# Side-chain substitutions in a minibinder against a GrpB family protein

The target was a GrpB family protein from Chromobacterium.

Target sequence: MAPDLAVAPYTPAWPQRFHAERRRILSALGPLACACRIEHIGSTAVPGLAAKPVIDIMLGLPKLNDLEPYFPALAAAGFHRQPQMAAAMPDRHYFTQPVLPPRQAHLHAVALDSDFWRDKLAFRDALRADGHLAEHYADLKRRLAVTHGGDRAAYTDAKSGFIASVLAMTAGKPHGKSATR

Starting minibinder: AEEAFKEFVRVSDKYLKDNPNGPHAPAFKKRYRKIAKKFFAAFEADDEENMRKLIPEMEKEMKLAKIYGKQ

In silico complex, binder last:
């Protein structure tokens, strides 16, 4: 299935789904929840932005290497770890709901002091604050969805470049230790 | 494609664990990370076509791991 053919107009049902999932996660975490932060990220977190209807959740922890006590609680909330993705992302753990496609939610467990945490929130907040940026991003994603073959790598690079430029504008840093690549 | 990637990860992780200081391990690890990042991008996008396109690269690297691991 081509990613952009699944893109839907924005719906307030997306933040409602996030809040329902947040409640389930907090309930399952019990006492562990007090050290955590849970944020709605990705395109479904930006009002008015068309997106695939997959909720992206970010779980922030004080230390990433203390995550193993969280695995059973996250599984009880329906979030199943995808450990095979560790080679792609040594700075986070990745979970999906459900374990097999079609998936309705992704969860990224990261350290609260990580670039991933900071950059994902900064990007979300920039698009929330500026509808022109949000529309530009939507247009870029639409173009990526209709491109196949060798050109897809070049358009994927364009998406990464757009994200990096937005982060540079909001941070006021012309160079950064951003993990945008 | 997901099953092929799980096997690729299993083989790659075993090779690197068994040969942490081998002469081919640094370059292998770099290629492994690149393939894994491409696969994850396709996986996150539910892009089966791009996941399948990575299978030949994964098979090539698994063959190299087998050769390098025999020493």
């Amino acid at each position: 299935m081509a990613p952009d053919l699944a893109v839907a107009p924005y719906t307030p049902a997306w933040p409602q789904r996030f809040h329902a999932e947040r409640r389930r996660i907090l309930s399952a975490l019990g006492p562990l929840a007090c050290a955590c932060r849970i944020e709605h990220i990705g395109s479904t977190a930006v009002p008015g932005l068309a997106a695939k209807p997959v909720i992206d959740i970010m779980l922030g922890l004080p230390k990433l290497n203390d995550l193993e006590p969280y695995f059973p609680a996250l599984a009880a909330a329906g979030f199943h770890r995808q450990p095979q993705m560790a080679a792609a992302m040594p700075d986070r753990h990745y979970f999906t709901q459900p374990v097999l496609p079609p998936r309705q939610a992704h969860l990224h467990a990261v350290a609260l002091d990580s670039d991933f945490w900071r950059d994902k929130l900064a990007f979300r907040d920039a698009l929330r604050a500026d509808g022109h940026l949000a529309e530009h991003y939507a247009d870029l994603k639409r173009r990526l969805a209709v491109t196949h073959g060798g050109d897809r790598a070049a358009y994927t690079d364009a998406k990464s470049g757009f994200i990096a430029s937005v982060l540079a504008m909001t941070a006021g840093k012309p160079h950064g230790k951003s993990a945008t690549r | 494609a997901e099953e092929a990637f799980k096997e690729f990860v299993r083989v790659s992780d075993k090779y690197l664990k068994d040969n942490p200081n081998g002469p081919h391990a640094p370059a292998f690890k770099k290629r492994y990370r690149k393939i894994a990042k491409k696969f994850f991008a396709a996986f996150e996008a539910d892009d089966e076509e791009n996941m399948r396109k990575l299978i030949p690269e994964m098979e090539k690297e698994m063959k190299l791991a087998k050769i390098y691991g025999k020493q």

All structures here were predicted, and every change in binding was computed from them rather than measured.

## The end of helix 2

The first mutant of the starting design, the initial baseline, combined p.Lys6Leu and p.Phe43Glu. Lys6 in binder helix 1 had rested on target Gln84, while Phe43 in helix 2 had nestled among target Gln82, Met85, Tyr94, Thr96 and Arg103. Predicted affinity was far lower, and no reliable binding arrangement emerged. Putting a carboxylate into an aromatic ring's place was probably costly, although the two substitutions were not separated.

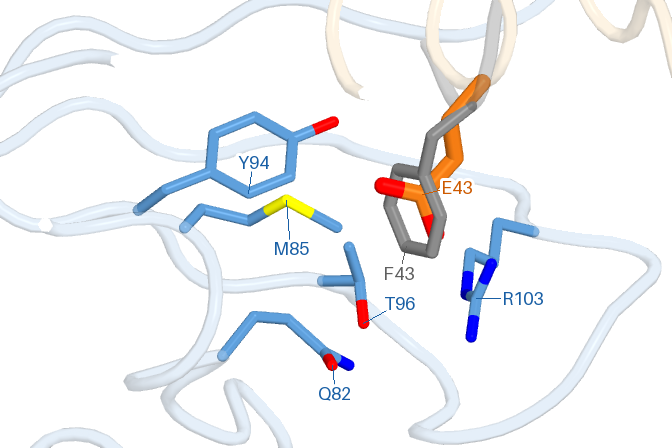
The p.Phe43Glu site, overlaid on the baseline pose, with the old side chain gray, the new one orange, and target Gln82, Met85, Tyr94, Thr96 and Arg103 blue. The close-ups each come from a single predicted structure, whose polar contacts are dashed; the text counts only contacts that most of the models share.

Next came p.Glu44Leu with p.Ala45Asp. Binder Glu44 had sat near the similarly charged target Asp56, and Ala45 had made a backbone hydrogen bond to target Lys52. This pair was far inferior by the score, and its position on the target was uncertain. Any relief of repulsion may have been outweighed by losing a polar side chain or adding an acid next door.

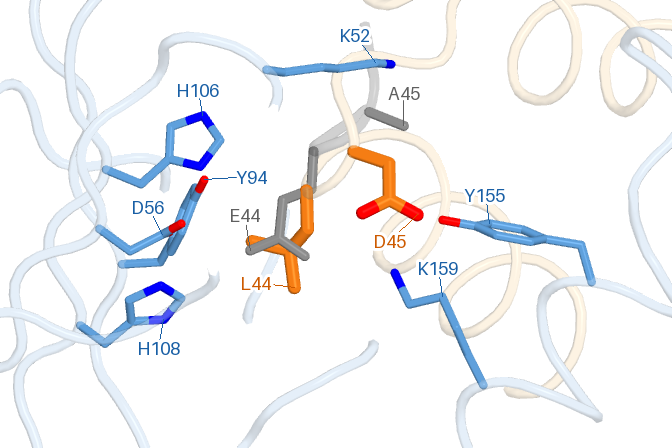
Substitutions p.Glu44Leu and p.Ala45Asp, with target residues including Lys52, Asp56 and His106.

A further mutant paired p.Glu44Gln, near target Asp56, with p.Glu49Tyr, at a helix 3 position lacking consistent target contact. Predicted affinity fell. Gln44 only grazed target Tyr94, His106, His108 and Arg181, and Tyr49 found no regular partner. Glu44 may have been more useful than its acidic neighbour implied, though the tyrosine could also have been responsible.

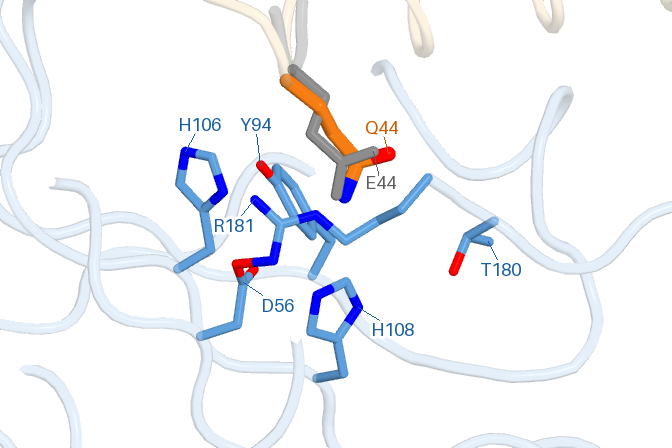
The p.Glu44Gln site amid target Asp56, Tyr94, His106, His108 and Arg181.

## Along helix 2 and into the loop

In helix 2, p.Arg33Met replaced an arginine that just brushed target Ala87. The mutant was inferior by the score. Methionine kept the same faint touch, so the contacts did not explain the loss.

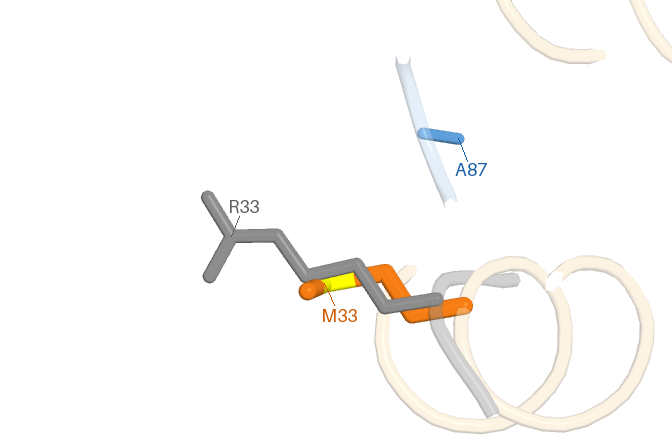
Substitution p.Arg33Met beside target Ala87.

With p.Arg33Tyr, the same lightly engaged arginine became aromatic. Predicted affinity was lower than the baseline's, even though tyrosine settled against target Ala87. Both replacements removed a positive, hydrogen-bonding guanidinium group, which perhaps mattered more than extra packing.

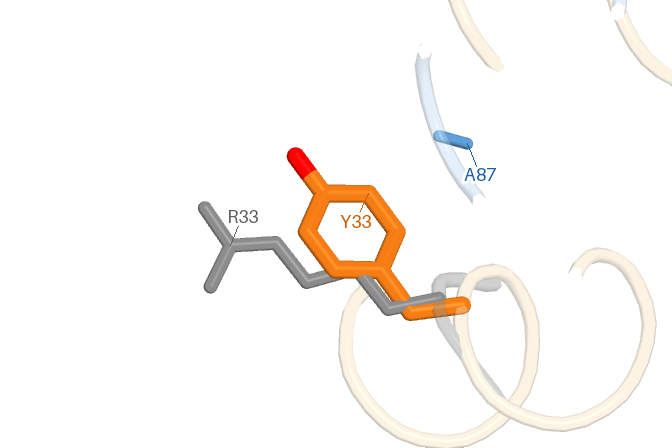
Substitution p.Arg33Tyr beside target Ala87.

The substitutions p.Glu44Ser and p.Asp46Val removed two binder acids, one near target Asp56 and the other in the loop after helix 2, without a lasting target partner. The result was far inferior by the score, and the binder could not be placed reliably. Loss of Glu44 or a loop distorted by β-branched valine could each have contributed.

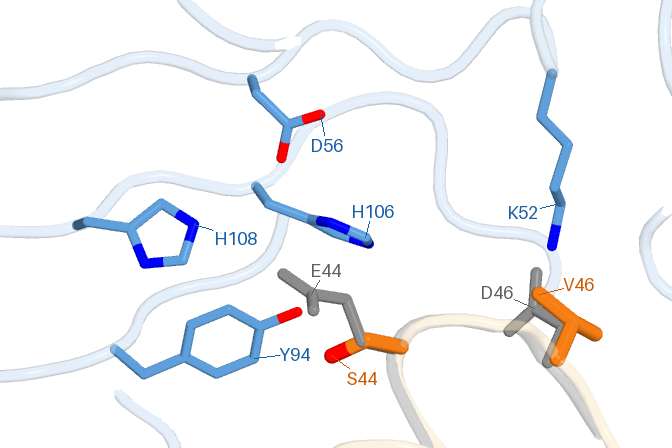
Substitutions p.Glu44Ser and p.Asp46Val, overlaid on the baseline pose, with target Lys52, Asp56, Tyr94, His106 and His108.

Midway along helix 2, p.Ala36Tyr enlarged a residue that had lain against target Ala87 and Ala88. Predicted affinity dropped sharply, with no dependable model of the complex. Facing alanines let backbones approach closely, probably leaving no room for a larger side chain.

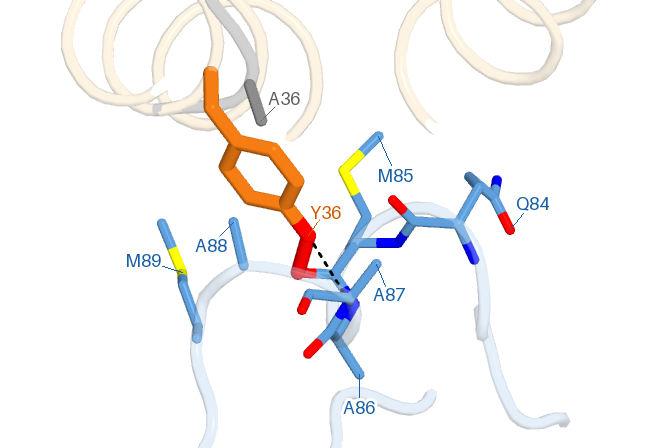
The p.Ala36Tyr site against the target stretch from Gln84 to Met89.

## The rim and the aromatic core

On its own, p.Glu49Met altered the helix 3 glutamate that had no persistent contact with the target. Predicted affinity was essentially unchanged, and the substitution was not kept. Met49 did lean on target Met1 and His148, and binder Asn50 gained contact with target Arg152, but these peripheral additions apparently brought little net benefit.

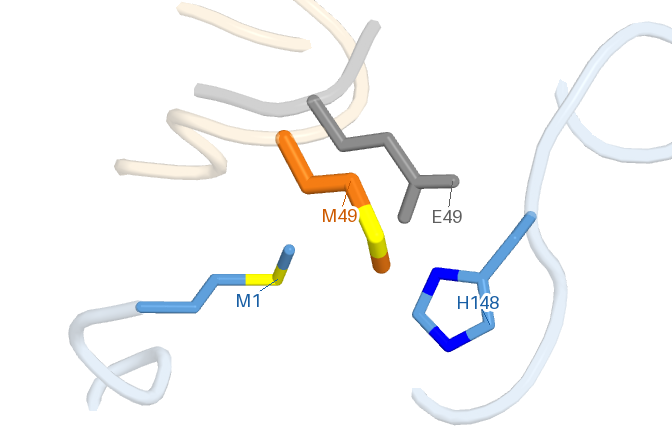
Substitution p.Glu49Met with target Met1 and His148.

Another mutant carried p.Glu2Thr and p.Phe43Tyr. Binder Glu2 in helix 1 had formed a salt bridge with target Arg103, which also lined the site holding binder Phe43. By the score the pair was far inferior, and its binding mode was unresolved. Threonine cannot form that salt bridge, and tyrosine's hydroxyl may have crowded the site; either could have caused the loss.

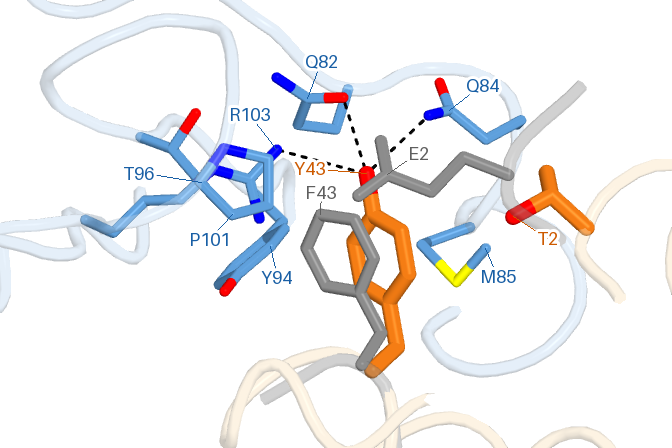
Substitutions p.Phe43Tyr and p.Glu2Thr, with target residues including Met85, Tyr94 and Arg103.

Then p.Arg33Glu reversed the charge that skimmed target Ala87, while p.Glu44Phe replaced the acid near target Asp56. Predicted affinity was much lower, and no trustworthy complex was obtained. This fitted a preference for the original charges at both positions, without showing which mattered more.

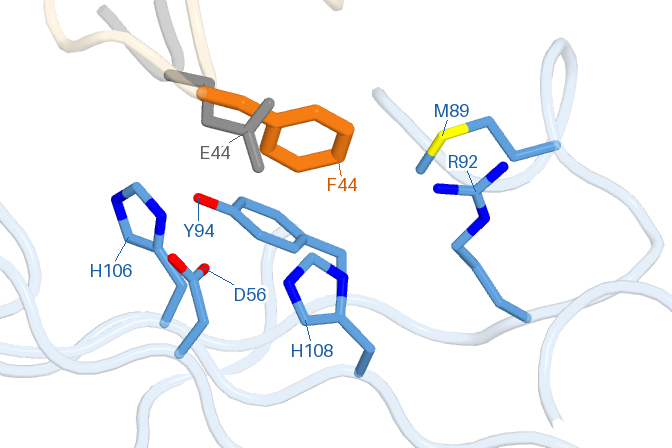
The p.Glu44Phe site among target Asp56, Met89, Arg92, Tyr94, His106 and His108.

## Around target Arg103

The substitution p.Asp46Glu added one methylene to the loop aspartate, which had made no stable target contact. This mutant was superior by the score and became the baseline. Glu46 lay against target Leu5 and Pro102 and hydrogen-bonded to the backbone of target Arg103; binder Arg33 also gained a hydrogen bond to the backbone of target Ala87. The extra length probably let the same charged group reach a partner that aspartate could not.

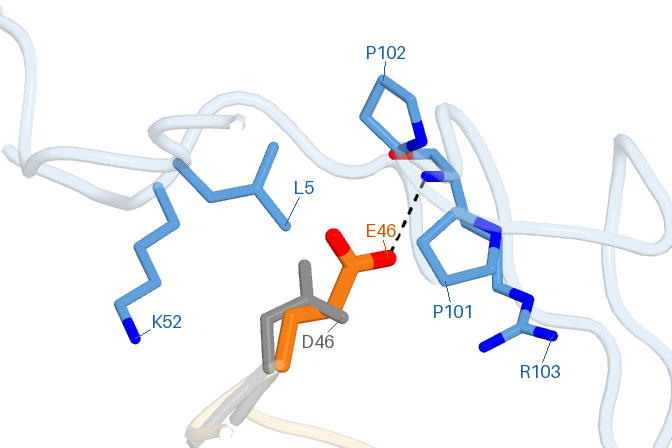
Substitution p.Asp46Glu with target Leu5, Lys52, Pro101, Pro102 and Arg103.

On that baseline, p.Glu2Lys reversed the charge of the residue salt-bridged to target Arg103. Predicted affinity fell steeply, leaving the binder's placement uncertain. An attraction had likely become a repulsion, and this single substitution showed that position 2 mattered in its own right.

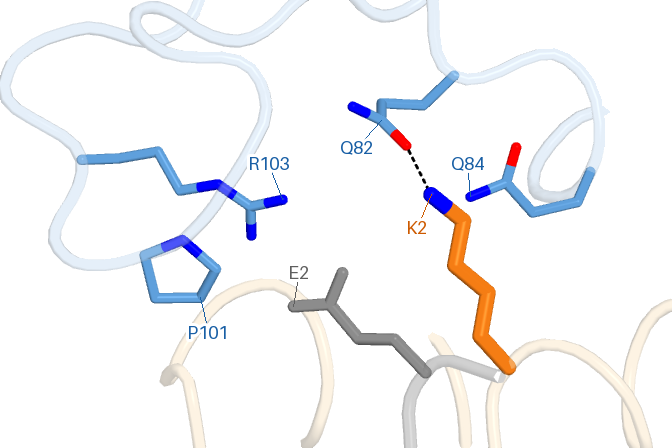
The p.Glu2Lys site near target Gln82, Gln84, Pro101 and Arg103.

## The helical face and its surroundings

In helix 2, p.Tyr32Phe removed the hydroxyl from a ring resting on target Ala87. The mutant proved inferior by the score. Phe32 still met Ala87, but the salt bridge between binder Glu2 and target Arg103 disappeared, suggesting a subtle shift in how the binder sat.

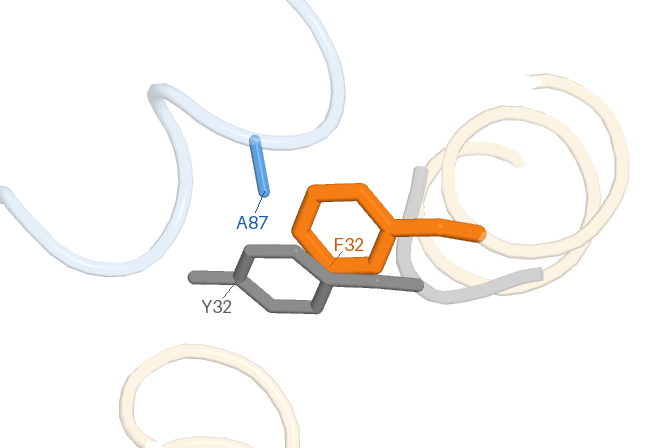
Substitution p.Tyr32Phe next to target Ala87.

Together, p.Ala41Tyr in helix 2 and p.Met51Gln in helix 3 changed two residues with no sustained target contact. Predicted affinity was higher, and both joined Glu46 in the baseline. Neither new side chain engaged the target consistently, and binder Arg33 lost its hydrogen bond to target Ala87, so the contacts did not explain the gain. An effect on the binder's own fold was possible, but neither substitution could be credited alone.

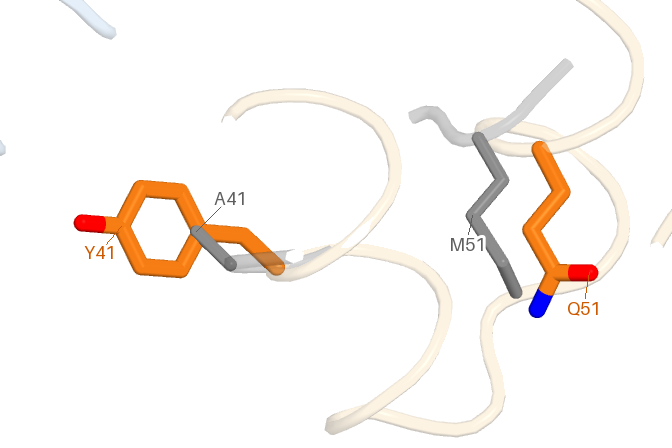
Substitutions p.Ala41Tyr and p.Met51Gln, with no target residue near enough to draw.

With p.Ala36Val, two methyl groups were added to the alanine facing target Ala87 and Ala88. The mutant was far inferior by the score and had no well-defined docking position. Like tyrosine, valine was probably too large for this close approach, and it also suits a helix less well than alanine.

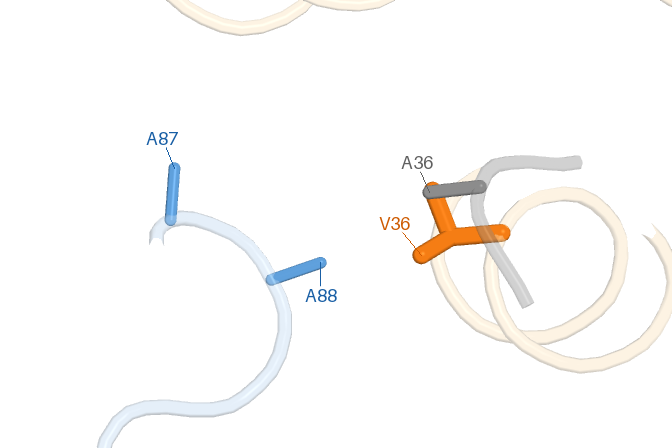
The p.Ala36Val site opposite target Ala87 and Ala88.

The pair p.Phe5Leu and p.Phe43Pro replaced two binder rings: Phe5 in helix 1 had covered target Gln84 and Met85, and Phe43 had filled the site around target Met85 and Tyr94. Predicted affinity was far below the baseline's, with no credible bound arrangement. Lost aromatic packing and proline's disruption of helix 2 were both plausible causes.

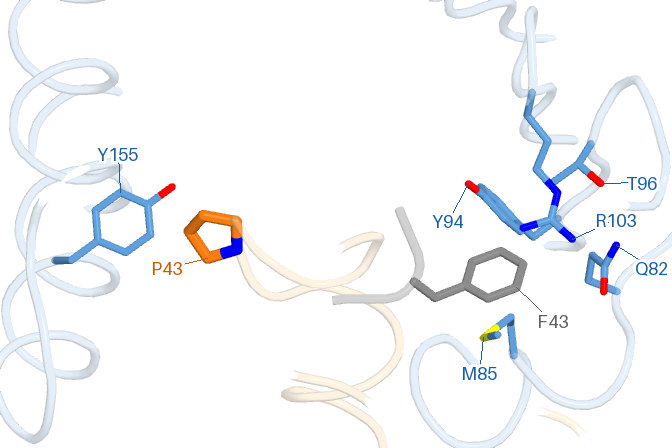
Substitution p.Phe43Pro, overlaid on the baseline pose, with target residues including Gln82, Met85, Tyr94, Thr96 and Arg103.

## The interface as a whole

The best design carried p.Ala41Tyr, p.Asp46Glu and p.Met51Gln. Its predicted affinity was far higher than the starting design's, and its interface was modelled with confidence.

Best design: AEEAFKEFVRVSDKYLKDNPNGPHAPAFKKRYRKIAKKFFYAFEAEDEENQRKLIPEMEKEMKLAKIYGKQ

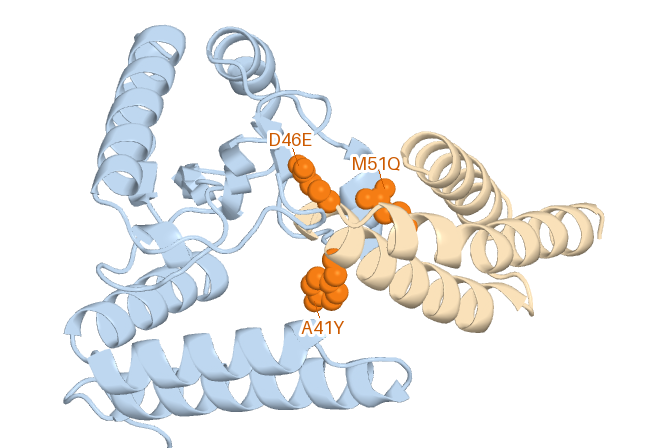
The whole final complex, with the target pale blue, the binder pale orange, and p.Ala41Tyr, p.Asp46Glu and p.Met51Gln as orange spheres.

The predictions favored a binder that surrounded target Met85 with phenylalanines at positions 5, 39, 40 and 43, although none was varied alone. They also favored a small alanine at 36 against target Ala87 and Ala88, an acid at 2 paired with target Arg103, and a glutamate at 46 long enough to reach that arginine's backbone and target Leu5, Pro101 and Pro102. Binder Tyr32 and Arg33 were preferred to their tested replacements, as was Glu44, on the weaker evidence of double mutants. Binder Tyr41 and Gln51 helped as a pair, for unclear reasons.

By the same predictions, the changes to avoid were added bulk at binder position 36, a positive charge at 2 and, less certainly, polar or helix-breaking residues at 43 and removal of the acid at 44.